Designing a minibinder against the Copia protein of Araneus ventricosus

The surface this binder covers is a groove of mixed character. An exposed strand of the target runs along its middle, offering backbone that another strand can pair with. On one side lies a helix with a tryptophan and a few polar residues, and on the other the target's tail end adds a greasy helical patch. Lysines are scattered around the rim. The target is the Copia protein from the spider Araneus ventricosus, and the sequence used may be one domain of it. Structures and outcomes alike are computer predictions; nothing here was tested in a lab.

Target sequence: MKINYKKCNLYDSDLSLYVDADWGSNSNDRKSVSGYLIMFCNNPILWCVNKQKCIALSSTEAEIIALSKGVQDLLWIKGIASEIVCVKNLIVYEDNQSCIKCIANENNLGRMKHIDIKLKFIRDIVSRNKIKIEYISTGNQIADMLTKALPKTKFCELLKLCNFKI

The binder is a 74-residue minibinder with two helices and a short pair of strands.

Starting design: MKKTPKERVLELAEERAQKKKDLDEDGDEDSYTVLQLIIDGELVIFIPKGMSEEERKELERQMGVPAIEVKVKN

In the starting model, binder residues Tyr32 to Ile38 form a strand that pairs with the target's edge strand, around Ile45, Trp47 and Val49. The binder's first helix lies near the target's Gln72, Asp73 and Trp76, and its second helix reaches the target's Phe155 and Leu159. The acidic loop between the first helix and the strand faces the target's Lys53, Lys69 and Lys118. Each design below is compared with the incumbent, the best design so far.

The first design carried Arg16His/Gln36Leu/Met63Phe. It is predicted to improve binding, and it became the incumbent. On the first helix, Arg16 had a salt bridge with the target's Asp73 and packed on Gln72 and Trp76; His16 kept a hydrogen bond to Asp73 and the Trp76 contact. On the strand, Gln36 gave up a side-chain hydrogen bond to the backbone of Pro44, while Leu36 packed on Ile45, Trp47 and Phe164. On the second helix, Met63 had touched only Leu159, and Phe63 also reached Trp47 and Leu158. The added greasy contact probably helped, though the three mutations can't be separated.

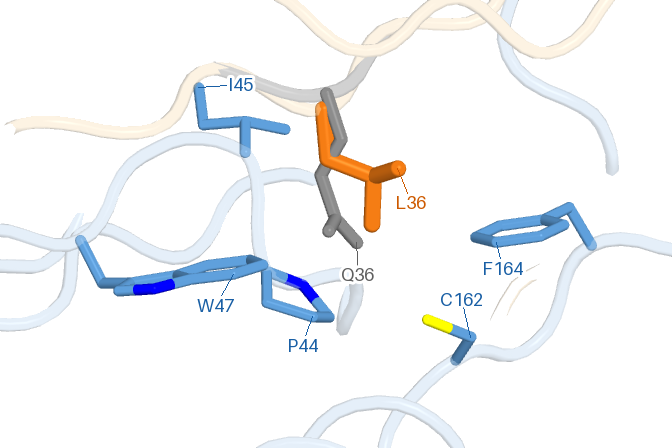
Gln36Leu, with the old side chain in gray, the new one in orange and the target's Pro44, Ile45, Trp47, Cys162 and Phe164 in blue. Each close-up shows one of several predicted models, with close polar atoms joined by dashes; only those that persist from model to model count as bonds in the text.

Next came Ala13Gly/Asp28Asn/Phe63Leu. This design ranks far lower, so the incumbent stayed. Ala13 had packed on the target's Trp76, Asp28 had a salt bridge with Lys69 and hydrogen bonds around Asn50 and Lys53, and Phe63 sat on Trp47, Leu158 and Leu159. The model could not place the new binder with any confidence, so there are no new contacts to compare and no way to tell which mutation mattered most.

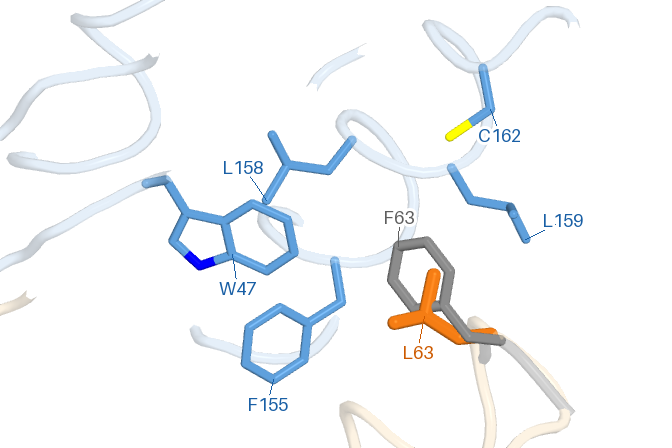
Phe63Leu, with the variant laid onto the earlier design's pose, near the target's Trp47, Phe155, Leu158, Leu159 and Cys162.

Asp30Asn/Arg61Phe followed. Predicted affinity was essentially unchanged, and the incumbent was kept. Asp30, in the loop, only grazed the target's Val49 and Lys51, and Asn30 did the same. Arg61, on the second helix, sat near the target's Lys152, a residue of like charge; Phe61 found no lasting partner. Neither position gave much contact before or after, which fits the flat result.

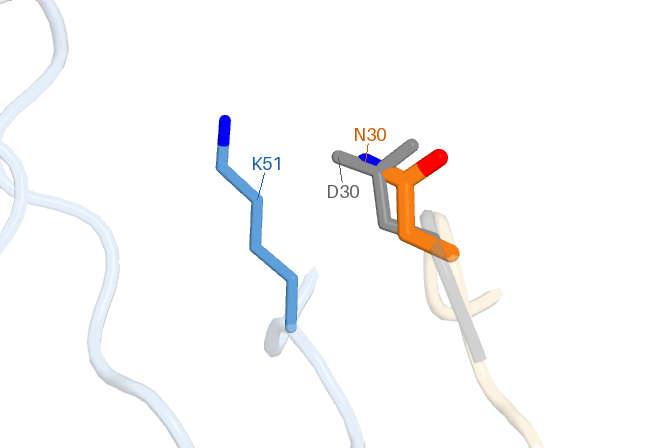
Asp30Asn beside the target's Lys51.

Another design combined Lys20Met/Glu55Leu. It is expected to be a much stronger binder, and it replaced the incumbent. Lys20, near the end of the first helix, had a salt bridge with the target's Asp73; Met20 instead packed along Lys69 and Gln72. On the second helix, residue 55 packed on Pro151 both before and after. The binder's acidic loop also shifted: Asp24 and Asp26 both now paired with the target's Lys53, and Glu25 gained a hydrogen bond to Gln72. One plausible reading is that removing a positive charge suited this lysine-rich rim, but the gain belongs to the pair.

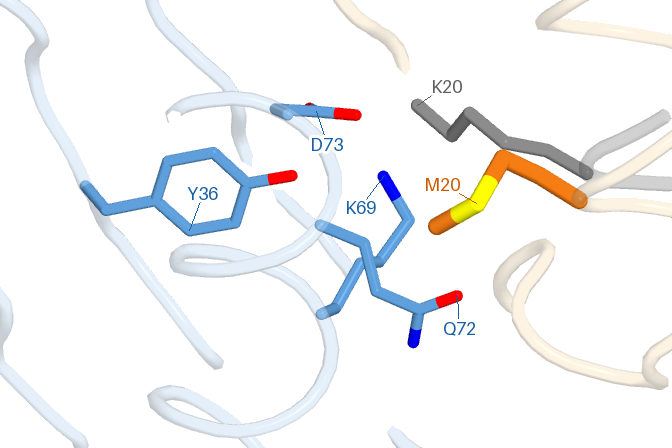
Lys20Met with the target's Tyr36, Lys69, Gln72 and Asp73.

Glu25Phe/Leu43Phe was tried on this new incumbent. The modelled interface came out about level, and the mutations were not carried forward. In the loop, Glu25 had bonded to the target's Gln72 and Lys118; Phe25 lost those polar links but packed on Ser68, Lys69 and Gln72. On the binder's second strand, residue 43 stayed against Phe164. The new packing may have offset the lost charge pairing.

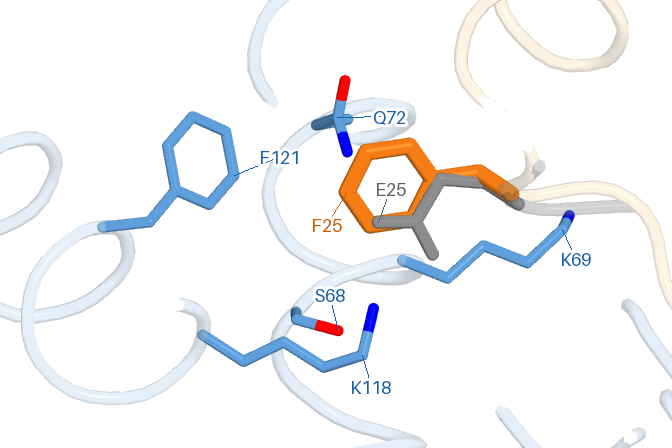
Glu25Phe with the target's Ser68, Lys69, Gln72, Lys118 and Phe121.

The next set was Leu35Met/Ile38His/Glu58Ser. It is predicted to impair binding, so the incumbent stood. Met35 kept Leu35's contacts with the target's Leu46 and Trp76. His38 still packed on Tyr5 and Phe164, and added Asn4. On the second helix, Glu58 had packed on Lys152 and Phe155, whereas Ser58 only brushed Phe155. The shorter serine's lost reach is one likely cost, but a polar histidine in a greasy spot may be another.

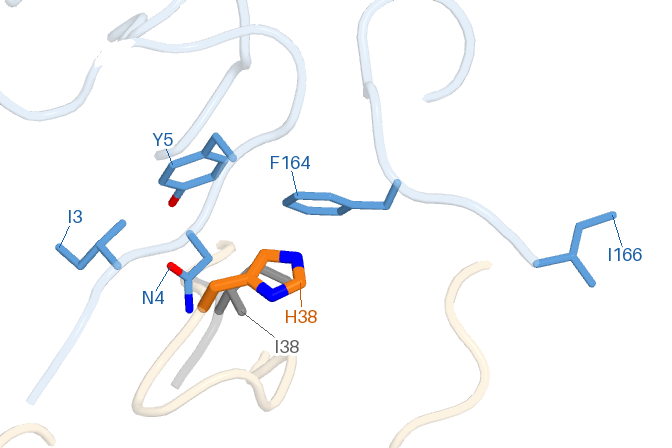
Ile38His with the target's Ile3, Asn4, Tyr5, Phe164 and Ile166.

Then came Ser31Asp/Tyr32Phe/Gln62Arg. Predicted affinity falls sharply, and the design was dropped. Ser31's side chain had made a hydrogen bond to the backbone of the target's Lys51; Asp31 made none and only skimmed Asn50 and Lys69. Next to it, Tyr32 had paired backbone to backbone with Val49, and that pairing was gone with Phe32. On the second helix, Gln62 had packed on Phe155 and Cys156, while Arg62 moved to Leu159. Weaker pairing at the start of the binder's strand is a reasonable suspect.

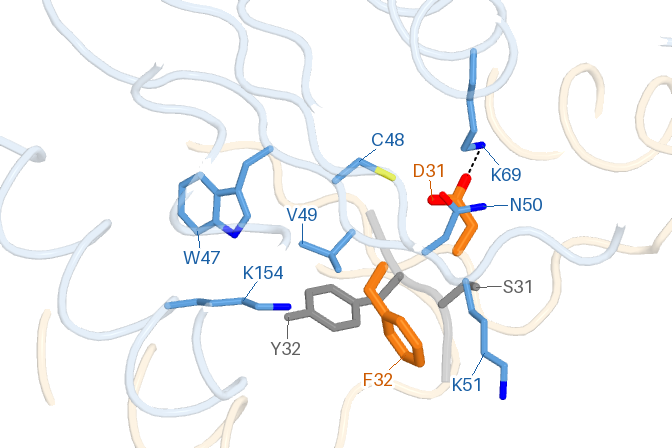
Tyr32Phe and Ser31Asp with the target's Trp47, Cys48, Val49, Asn50, Lys51, Lys69 and Lys154.

Leu37Phe/Leu43Met/Gln62Glu was the next combination. It ranks level with the incumbent, which was retained. On the strand, Leu37 had packed on the target's Ile45, and Phe37 turned to Ile77. Met43 kept the contact with Phe164 and added Ile166. Glu62 held on to Phe155 but lost Cys156. Greasy side chains replaced greasy ones at two positions, which may be why so little changed.

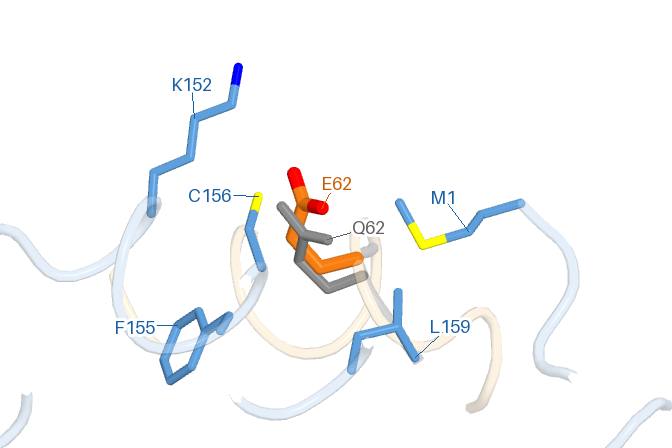
Gln62Glu with the target's Met1, Lys152, Phe155, Cys156 and Leu159.

A further design carried Leu23Glu/Glu25Lys. It is expected to be a far weaker binder, and the incumbent remained. Residue 23, late in the first helix, grazed the target's Gln72 before and after. Glu25 lost its bonds to Gln72 and Lys118, and Lys25 found no steady contact. Nearby, Asp24 and Asp28 lost their salt bridges with Lys53 and Lys31. A positive charge facing a lysine-rich rim is a likely problem; Phe25, which brought no charge, had found packing there.

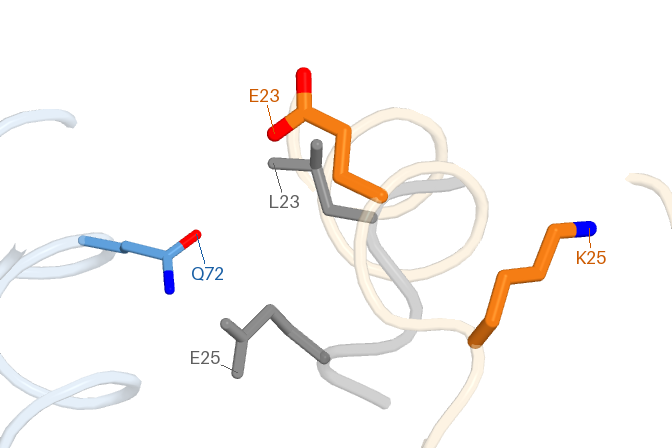
Glu25Lys and Leu23Glu near the target's Gln72, with the old binder laid onto the new pose.

Asp26Gln/Glu58Asp/Phe63Tyr came next. The modelled interface deteriorates badly, and nothing was carried forward. Asp26 had a salt bridge with the target's Lys53, but Gln26 only skimmed it. Asp58 lost the contacts that Glu58 had made with Lys152 and Phe155. Tyr63 kept Leu159 but left Trp47 and Leu158 for Phe164 and Ile166. Aspartate is shorter than glutamate, which may explain the loss at position 58; the three effects remain tangled.

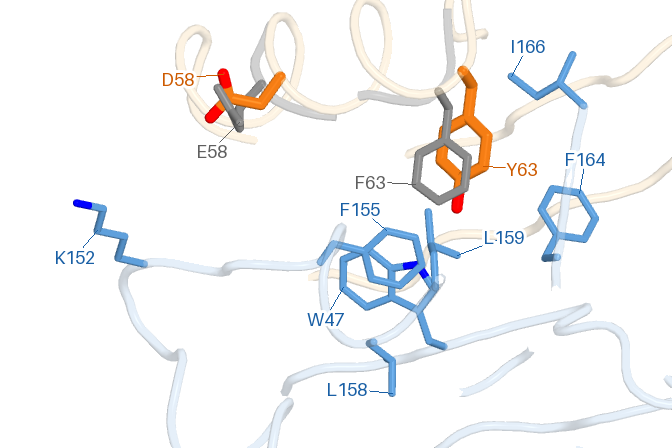
Phe63Tyr and Glu58Asp with the target's Trp47, Lys152, Phe155, Leu158, Leu159, Phe164 and Ile166.

In Arg8Lys/Leu12Phe/Arg61Met, two mutations fell on the first helix and one on the second. The design ranks far below the incumbent, which was kept. Arg8 had no steady partner, Leu12 only grazed the target's Trp76 and Ile80, and Arg61 lay near Lys152. The new binder could not be placed reliably, and these modest earlier contacts do not explain so large a drop.

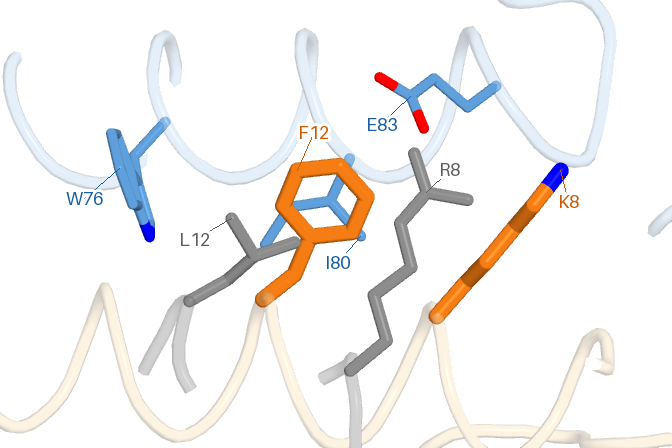
Leu12Phe and Arg8Lys with the target's Trp76, Ile80 and Glu83.

The following design paired Ser31Met/Leu43Val. It is predicted to impair binding severely, and was set aside. Met31 packed on the target's Val49 and Asn50 and gained a backbone pairing with Val49, but lost Ser31's side-chain bond to the backbone of Lys51. Val43 barely reached Phe164, where Leu43 had packed. In the loop, Glu25 also let go of Gln72 and Lys118. Methionine can't replace serine's polar bond, which may be part of the cost.

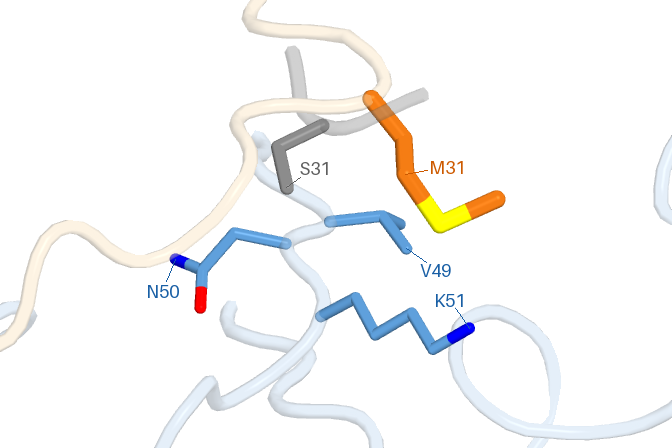
Ser31Met with the target's Val49, Asn50 and Lys51.

Gly27Glu/Leu35Thr was also tried. Predicted affinity drops steeply, leaving the incumbent in place. Gly27's backbone had bonded to the target's Asn50, and Glu27 made no steady contact. Asp28, beside it, lost its salt bridge with Lys31 and its backbone pairing with Lys51. On the strand, Leu35 had packed on Leu46 and Trp76, which Thr35 barely touched. Threonine is smaller and more polar than leucine, a poor match for that greasy spot, though the loop changed too.

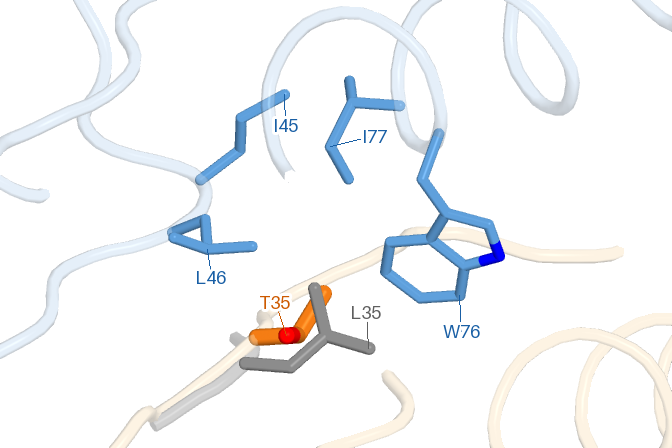
Leu35Thr with the target's Ile45, Leu46, Trp76 and Ile77.

Another pair was His16Phe/Leu59Tyr. The result is expected to be a much weaker binder, and it was not kept. Phe16 still packed on the target's Trp76 but lost His16's hydrogen bond to Asp73. Tyr59, on the second helix, kept Trp47 and Phe155 and even added a hydrogen bond to Trp47. Meanwhile Met20 came away from Lys69 and Gln72, and Ala13 from Trp76. The bulkier side chains may have shifted the first helix.

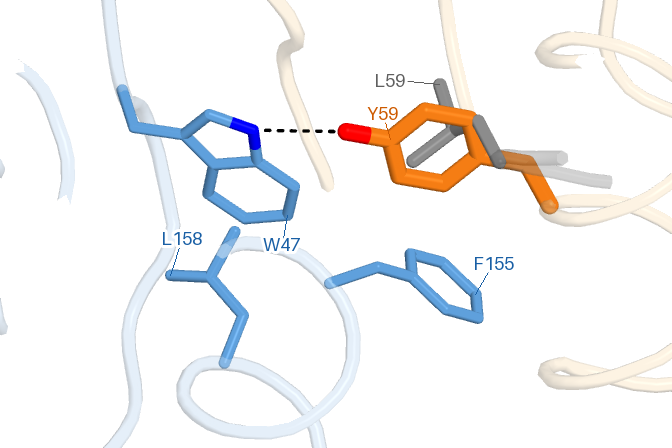
Leu59Tyr with the target's Trp47, Phe155 and Leu158.

Leu23Phe/Glu29Ala/Gln62Asn made up the next design. It ranks much lower, and the incumbent held. Glu29 had a salt bridge with the target's Lys51 that alanine, having no charge, could not make. Phe23 lost even the faint touch on Gln72, and Asn62 kept Phe155 but not Cys156. Glu25 and Asp26 also lost their polar partners, so the damage spread through the loop.

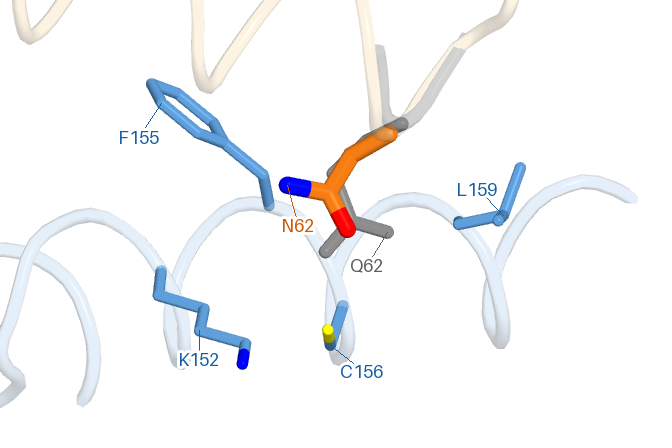
Gln62Asn with the target's Lys152, Phe155, Cys156 and Leu159.

Ser31Ala/Arg61Ser was the other design tried. Its modelled interface is far poorer, so the incumbent was unchanged. Ala31 only skimmed the target's Val49 and Asn50, and with no polar group it could not make Ser31's bond to the backbone of Lys51. Ser61 found no steady partner. Since Arg61Phe had earlier come in a design with a level result, Ser31 is the likelier weak point, though the pair was never split.

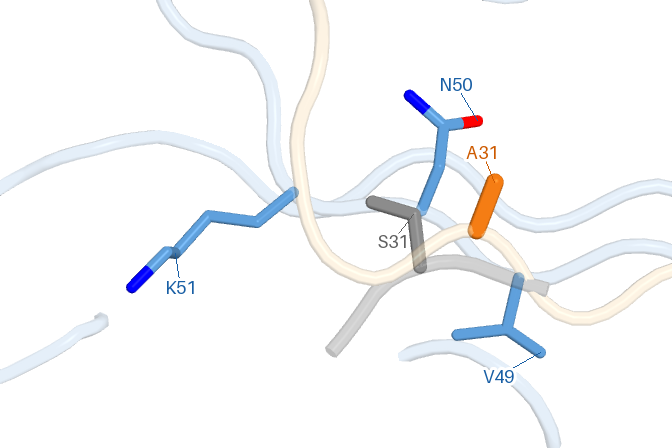
Ser31Ala with the target's Val49, Asn50 and Lys51.

The best design overall is therefore the one that added Lys20Met/Glu55Leu to Arg16His/Gln36Leu/Met63Phe. It is predicted to bind far better than the starting design.

Final design: MKKTPKERVLELAEEHAQKMKDLDEDGDEDSYTVLLLIIDGELVIFIPKGMSEELRKELERQFGVPAIEVKVKN

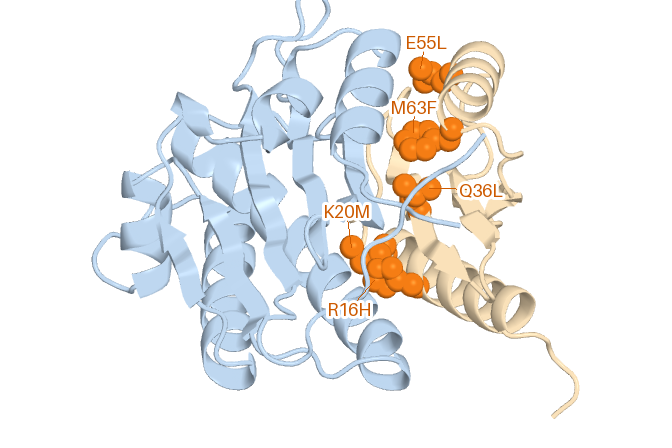
The whole final complex, with the target in pale blue, the binder in pale orange and the side chains that differ from the start as orange spheres.

What does this target want from a binder? The predictions favor a strand, residues 32 to 38, that pairs with the target's edge strand and carries greasy side chains. Leucine at 35 and 36 suits the ground around Leu46, Trp47 and Trp76; threonine at 35 came with a large loss. Ser31 deserves protection: aspartate, methionine and alanine there all lost its bond to the backbone of Lys51, and all came in much weaker predicted designs, each alongside other mutations.

On the first helix, His16 beside Asp73 and Trp76, and Met20 along Lys69 and Gln72, belong to the favored set. In the loop, acids at 24, 25, 26, 28 and 29 suit the target's lysines, and Gly27 adds a backbone bond. Avoid a positive charge at 25, although phenylalanine was tolerated there. On the second helix, the favored side chains are leucine at 55 and 59, glutamate at 58 and phenylalanine at 63, set against Pro151, Trp47, Phe155 and the Leu158/Leu159 patch. Position 43 accepted larger greasy side chains against Phe164, while the smaller valine came with a loss. Most mutations were tested in groups, so these are leads to test one at a time, not settled rules.